# Shaping a helical minibinder against a TRAPP subunit

A phenylalanine on a leucine-rich helix marks this site on trafficking protein particle complex subunit 3 from Lygus hesperus. The binder was a 74-residue helical miniprotein. All structures and binding outcomes described here came from computational prediction, not measurement.

Target: MVDTATVSAATSLYNSLEKMNPEVFALLYGALVTQLLQDHHEPSKVNEELFEIGVSVGACLVEEYLARLSIHTCTSFHHVAQSTADAFSIFLGVQAAASAAAADDDWTSFHISFTHNPLNTFVQLPPSVKGLVYSNIYCGALVGALKAISIHAESNFIQDELYGDPVTTLLVVVRPSS

Starting binder: MLEVLEAFIDAIFEFLEKKINKREDLSEEEKKRKIKRKKKLKKQMKKVFKDEDMSPEDLAKKAINLIVEFFDSQ

Predicted starting complex, target first:
């Protein structure tokens, strides 16, 4: 049974958020990627920098998300996965879903899937950028947000609409503390 | 939503600030000038991107101009 107080708080956060113009977001991101490609000839280095910027974004957003919903901790990795999908849906205006990766009862590996990635709006990649993970900021944001709640994880794309897949899917793997 | 865009703008500014501070071809005065200009552009972008009364066409035109200046290395 869904907790009425939690649902009401999430609905209140969604209604209080100002609408983002997805075209402005996509334009700013495209300019960032263009700048990084001009600075580096290696797409792998661009991927790393997009990830690093994403870590900062994710850390900032999770603080806002938690503060507004008065949700202090998640009780399971299934709850973490669902909260991550909800955050993508709320902040990006997409319909994101969480699913367990493989037969993992603990949900220490999970997928976040959605369609219509807003960052893809104006993208036409030349062949010279082979190996670029255009939206790698999302993986950074996931890792940054989870680290802010003391969950150490890795993330990478396993499907990407920009490169011809029917959906965008991120893999998240929680790592034990060392 | 708007919080995403603002967090993104702030993260990009911090990234660009770090790049400017690492440039060995610039004096400390030149670094301060470039950072001050980008900080002003950051504030302008946040104002423009918040303007709900602006038409999508006007918003896109202003956003492109500010974004181009924001990433200008000169």
């Amino acid at each position: 049974m869904v907790d009425t107080a939690t649902v009401s708080a999430a609905t209140s956060l969604y209604n209080s958020l100002e609408k983002m113009n997805p075209e402005v977001f996509a334009l700013l991101y495209g300019a960032l990627v263009t700048q990084l490609l001009q600075d580096h000839h290696e797409p792998s280095k661009v991927n790393e920098e997009l990830f690093e910027i994403g870590v900062s974004v994710g850390a900032c957003l999770v603080e806002e998300y938690l503060a507004r919903l008065s949700i202090h901790t998640c009780t399971s990795f299934h709850h973490v996965a669902q909260s991550t999908a909800d955050a993508f849906s709320i902040f990006l205006g997409v319909q994101a879903a969480a699913s367990a990766a493989a037969a993992d009862d603990d949900w220490t590996s999970f997928h976040i899937s959605f369609t219509h990635n807003p960052l893809n709006t104006f993208v036409q990649l030349p062949p010279s950028v082979k190996g670029l993970v255009y939206s790698n900021i999302y993986c950074g944001a996931l890792v940054g947000a989870l680290k802010a709640i003391s969950i150490h994880a890795e993330s990478n794309f396993i499907q990407d609409e920009l490169y011809g897949d029917p959906v965008t899917t991120l893999l998240v793997v929680v790592r034990p503390s060392s | 939503m708007l919080e995403v865009l603002e967090a993104f703008i702030d993260a990009i500014f911090e990234f660009l600030e770090k790049k400017i501070n690492k440039r060995e071809d610039l004096s400390e005065e030149e670094k301060k000038r470039k950072i001050k200009r980008k900080k002003k552009l950051k504030k302008q972008m946040k104002k423009v991107f918040k303007d709900e009364d602006m038409s999508p066409e006007d918003l896109a035109k202003k956003a492109i101009n500010l974004i181009v200046e924001f990433f200008d290395s000169q």

Each variant was compared with the parent sequence, meaning the best design at that point. Substitutions always refer to the binder.

## The F25 patch and the L28 helix

V4->F/I67->E was predicted to be harmful. In binder helix 1, F4 kept valine's contacts with target F25, L61 and F91 and added V57. In helix 3, E67 lost target L27 but reached A31 and hydrogen-bonded to the backbone of L28. A carboxylate on this greasy surface may have been costly, though the larger ring could also have been responsible.

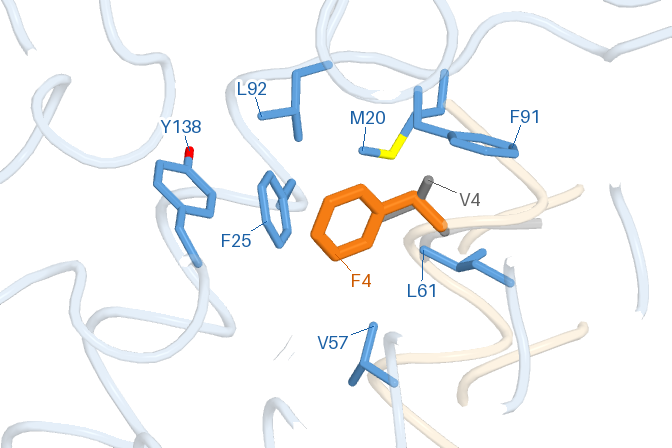
V4->F near target F25, V57, L61 and F91, with the old side chain gray, the new one orange and target residues blue. Throughout, dashed lines are the polar contacts of just the one model drawn; the text goes by what most predictions agree on, which may be fewer bonds.

With I67->L/F71->A, predicted affinity decreased. L67 kept target L28 but lost L27. Binder F71 had covered target L28, A31, L32 and Q35, whereas alanine only grazed Q35, so the missing ring was the likelier cause.

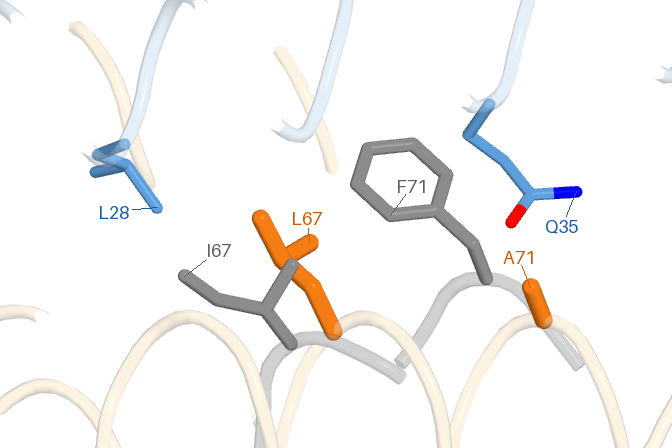
I67->L/F71->A by target L28 and Q35, with the old binder laid onto the new pose.

E3->Q/A11->I was predicted to be harmless, though no improvement. Binder E3 had formed a salt bridge with target R68 while sitting near the like charge of E64. Glutamine traded that arrangement for hydrogen bonds to target E64 and Y65. I11 packed against target S56 and V57, which alanine had hardly reached. The parent sequence was kept.

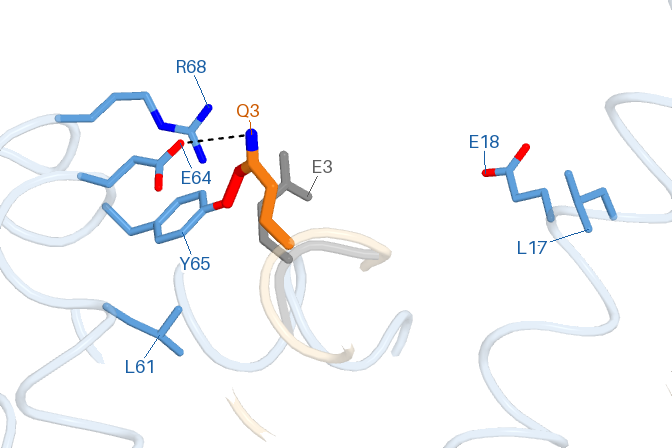
E3->Q among target E64, Y65 and R68.

I67->S/F71->I was expected to be a weaker binder. Serine made only glancing contact with target L27, L28 and A31. I71 touched target A31 and T34 but lost L28, L32 and Q35, and the pose shifted. Shrinking both side chains probably left helix 3 with too little nonpolar surface to hold its place.

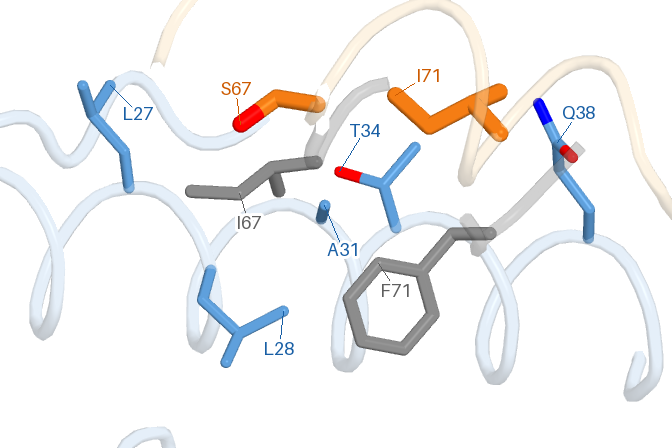
I67->S/F71->I near target L27, L28, A31 and T34, with the old binder laid onto the new pose.

P56->D/I67->L was predicted to stabilize the complex and became the parent sequence. Proline had made no lasting target contact, while D56 hydrogen-bonded to target N21 and packed on V24. L67 moved from target L27 and L28 to A31 and L32, and binder E14 gained a hydrogen bond to target S56. Neither substitution could be credited alone, but leucine's presence here suggested that F71->A had driven the earlier loss.

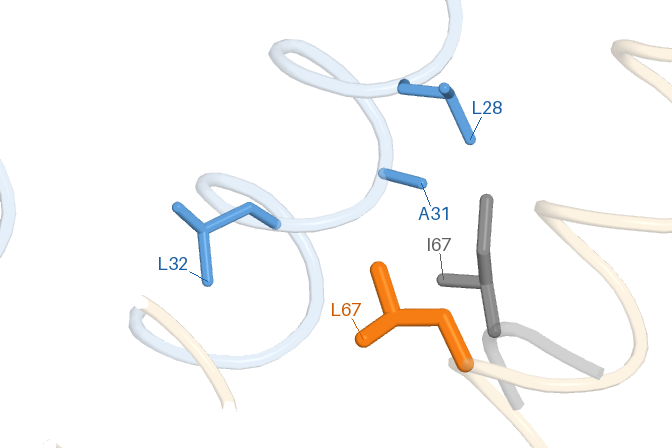
I67->L beside target L28, A31 and L32, with the old binder laid onto the new pose.

## Helix 1 and its neighbors

Predicted affinity fell with V4->F/F8->I. F4 added target F25 and L92 to valine's contacts with L61 and F91. Binder F8, however, had filled a pocket formed by target F25, L28, Y29, L32 and I137. Isoleucine reached only F25, L28 and V57, and the pose shifted. The shorter, branched side chain probably underfilled the pocket, although F4 had now appeared in two losing variants.

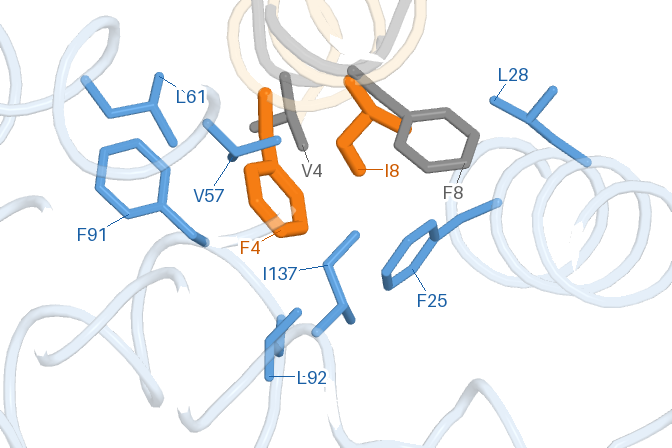
V4->F/F8->I against target F25, L28, V57, L61, F91 and I137.

E14->D/F15->N was predicted to destabilize the complex. Aspartate, one carbon shorter than glutamate, lost the hydrogen bond to target S56. Binder F15 had lain across target E49, E52 and I53, but asparagine kept only I53. A ring can cover the nonpolar stems of glutamates, and both substitutions seemed to sacrifice reach.

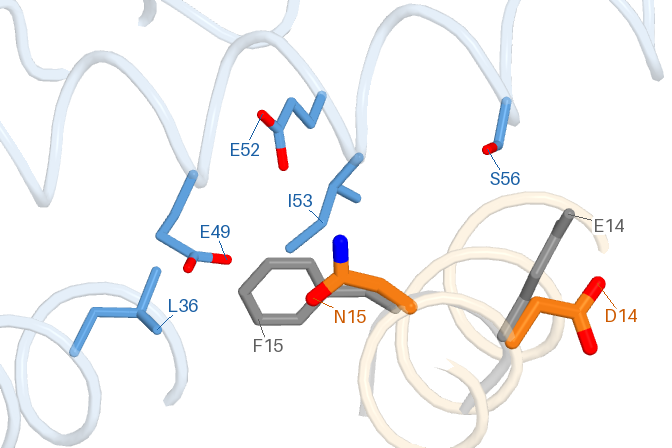
E14->D/F15->N facing target E49, E52, I53 and S56.

K19->P/A63->S was expected to be a much weaker binder. Proline removed the salt bridge from binder K19 to target E49, and S63 only brushed target L28, where alanine had packed. Proline also lacks a backbone amide hydrogen, so disruption of helix 1 may have added to the damage.

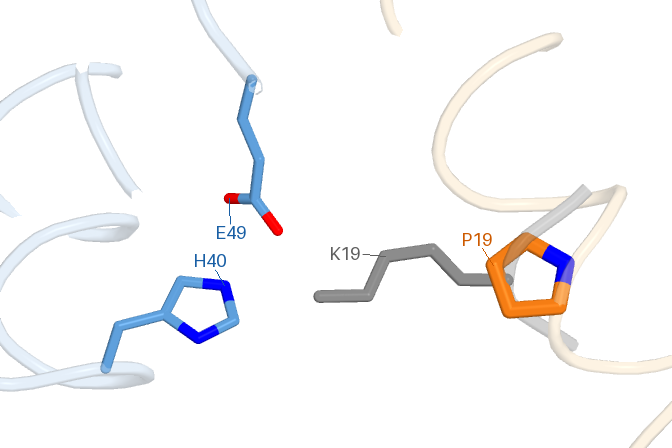
K19->P near target H40 and E49.

E3->Q/V4->I left predicted affinity about the same and was not carried forward. Q3 replaced the salt bridge to target R68 with hydrogen bonds to E64 and R68. I4 kept target L61 and F91 and added F25. Both positions appeared to tolerate conservative changes.

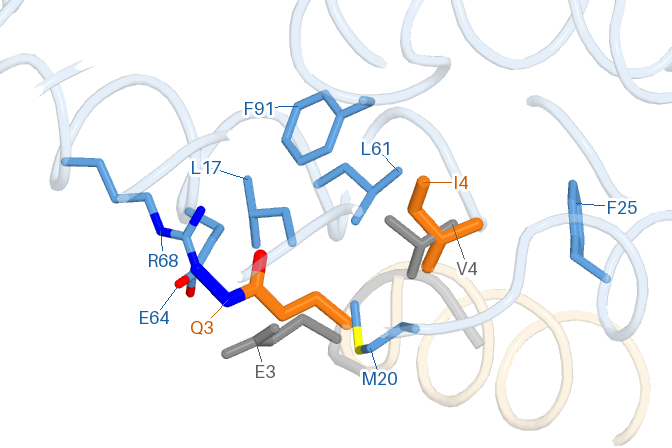
E3->Q/V4->I beside target F25, L61, E64, R68 and F91.

The pair F8->L/F71->A was predicted to be harmful. L8 retained target F25 and L28 but lost Y29, L32 and I137. A71 barely met target Q35, where the ring had covered L32, Q35 and L36. Like isoleucine, leucine appeared too small for the pocket, but the two losses could not be separated.

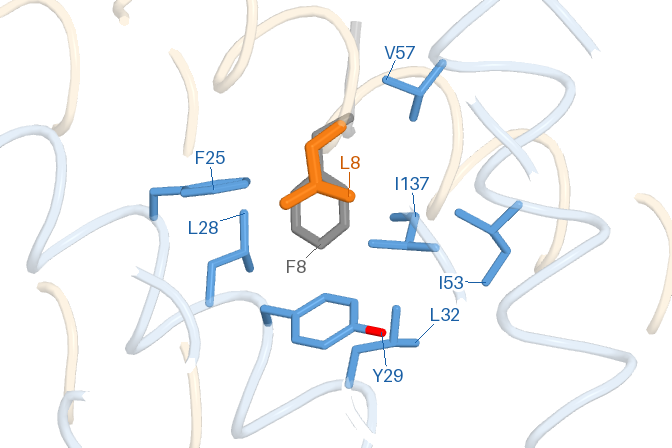
F8->L among target F25, L28, Y29, L32 and I137.

## The E18 loop and the binder's outer positions

L2->K/K38->A was predicted to be helpful and became the parent sequence. Binder L2 had only skimmed target M20. K2 packed on target E18 and M20, and formed both a salt bridge and a backbone-to-backbone hydrogen bond with E18. Position 38, in helix 2, had no steady target contact before or after. The new link to the loop was the plausible explanation, although an indirect contribution from A38 remained possible.

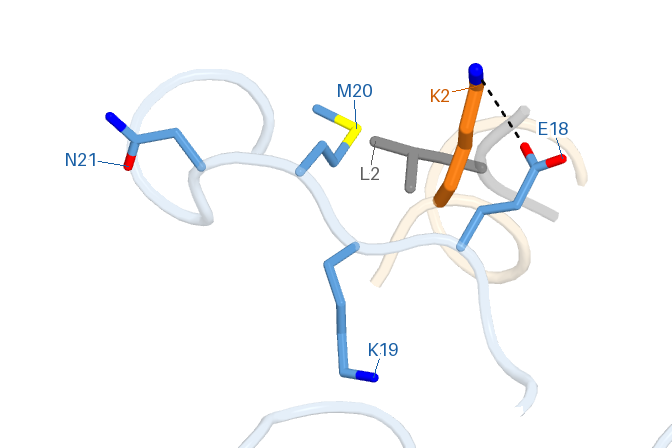
L2->K alongside target E18, K19, M20 and N21.

E52->P/I64->P made little difference to predicted affinity, so the parent sequence stayed. Binder position 52, in a loop, had no steady target contact in either form. P64 kept isoleucine's contacts with target L27 and L28 but lost A31. The contacts did not explain why a proline within helix 3 was tolerated.

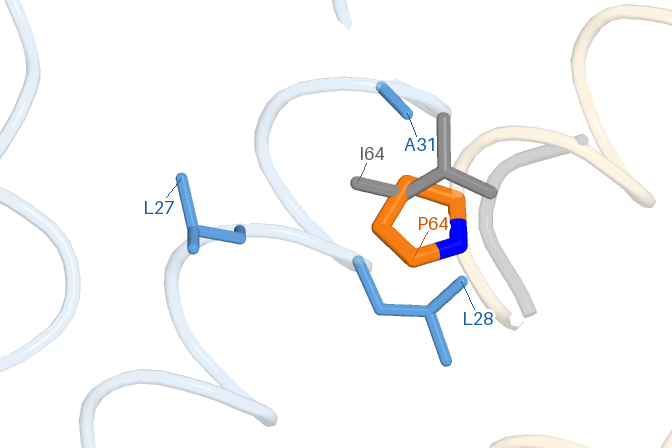
I64->P against target L27, L28 and A31.

## The I53 face and the V24 edge

For A11->G/F49->H, predicted affinity decreased. Alanine had packed on target I53 and S56, which glycine scarcely touched. In helix 2, histidine lost the contact that binder F49 had made with target V24. Less nonpolar contact and glycine's poor helix propensity could both have contributed.

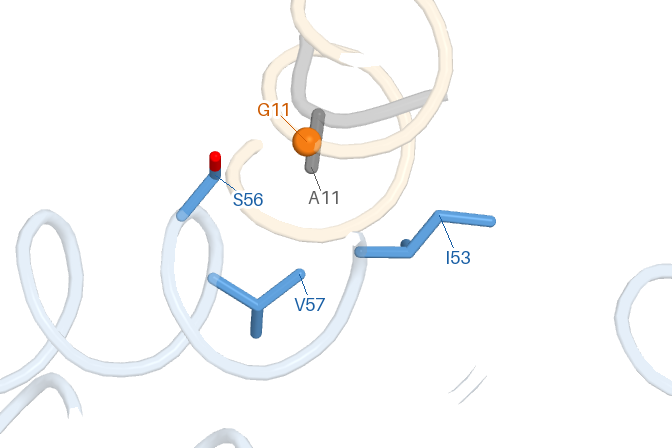
A11->G opposite target I53, S56 and V57.

I9->D/A11->L was predicted to destabilize the complex severely. No reliable pose emerged, so new contacts could not be assigned. Binder I9 had only grazed target L28, while A11 had sat against I53 and S56. Since isoleucine at 11 had been tolerated in an earlier parent sequence, bulk alone was an incomplete explanation. Aspartate may have disturbed the binder's own packing, or leucine's shape may have fitted poorly.

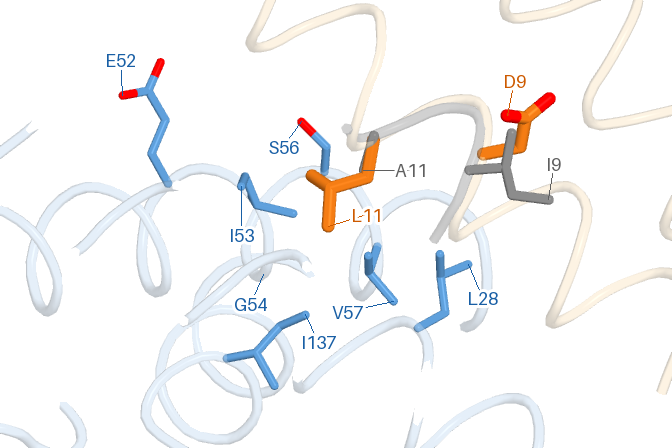
I9->D/A11->L near target L28, I53, S56 and V57, with the variant laid onto the earlier design's pose.

F15->L/F71->E was expected to bind far more weakly. L15 kept target E49 and I53 but lost E52. Binder F71 had spanned target L32, Q35, L36 and D39, whereas glutamate packed only on Q35 and brought a negative charge close to D39. Repulsion probably compounded the loss of two rings.

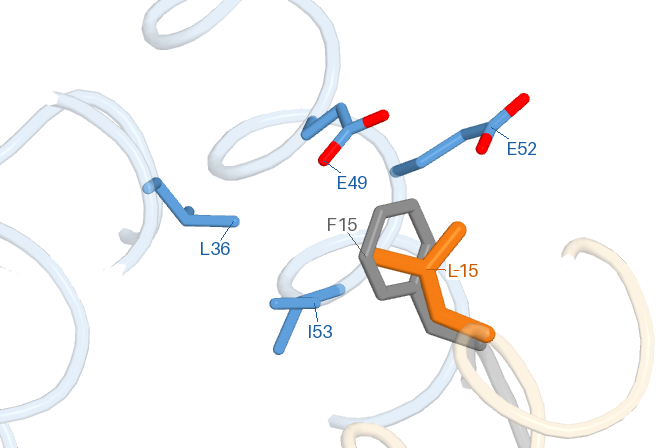
F15->L near target L36, E49, E52 and I53.

F15->N/D56->Y lowered predicted affinity. N15 again retained only target I53. Y56 kept target V24 but exchanged aspartate's hydrogen bond to N21 for one to E23. The lost ring matched the earlier asparagine variant, so the tyrosine's own effect remained uncertain.

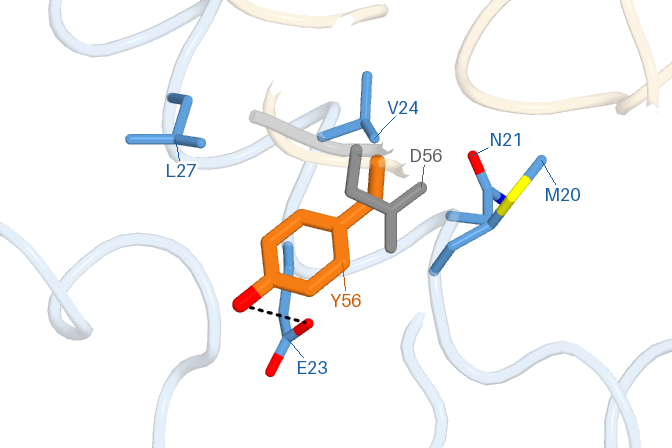
D56->Y near target N21, E23 and V24.

## What this target wants from a binder

The best design carried L2->K/K38->A/P56->D/I67->L. It was expected to be a stronger binder than the start, and its interface was modelled with confidence.

Final binder: MKEVLEAFIDAIFEFLEKKINKREDLSEEEKKRKIKRAKKLKKQMKKVFKDEDMSDEDLAKKAINLLVEFFDSQ

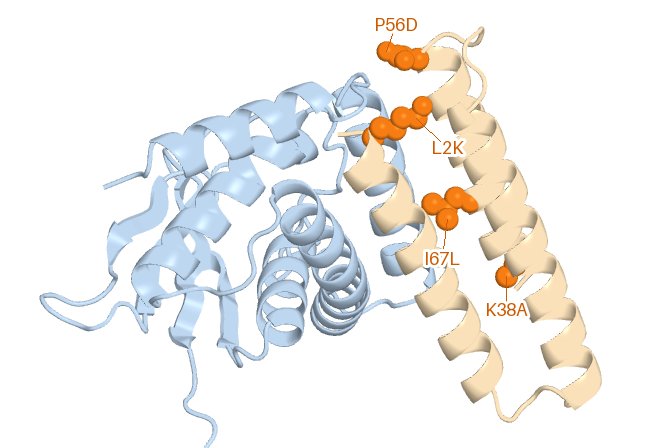
The whole final complex, with the target pale blue, the binder pale orange and the side chains that differ from the start as orange spheres.

The predictions favored three phenylalanines on the binder: F8 in the pocket lined by target F25, L28, Y29, L32, I53 and I137; F15 across E49, E52 and I53; and F71 along L32, Q35, L36 and D39. Every variant replacing one fared worse, though each also carried a second substitution.

Around these rings, the predictions favored aliphatic side chains: valine or isoleucine at 4, alanine or isoleucine at 11, and leucine at 67. At the rim they favored matched polar partners, with binder K2 at target E18, E14 at S56, K19 at E49 and D56 at N21. Position 3 accepted glutamate or glutamine.

The changes to avoid, judging from these paired predictions, were smaller side chains in place of the rings, phenylalanine at 4, acids at 9, 67 or 71, and glycine at 11 or proline at 19 in helix 1.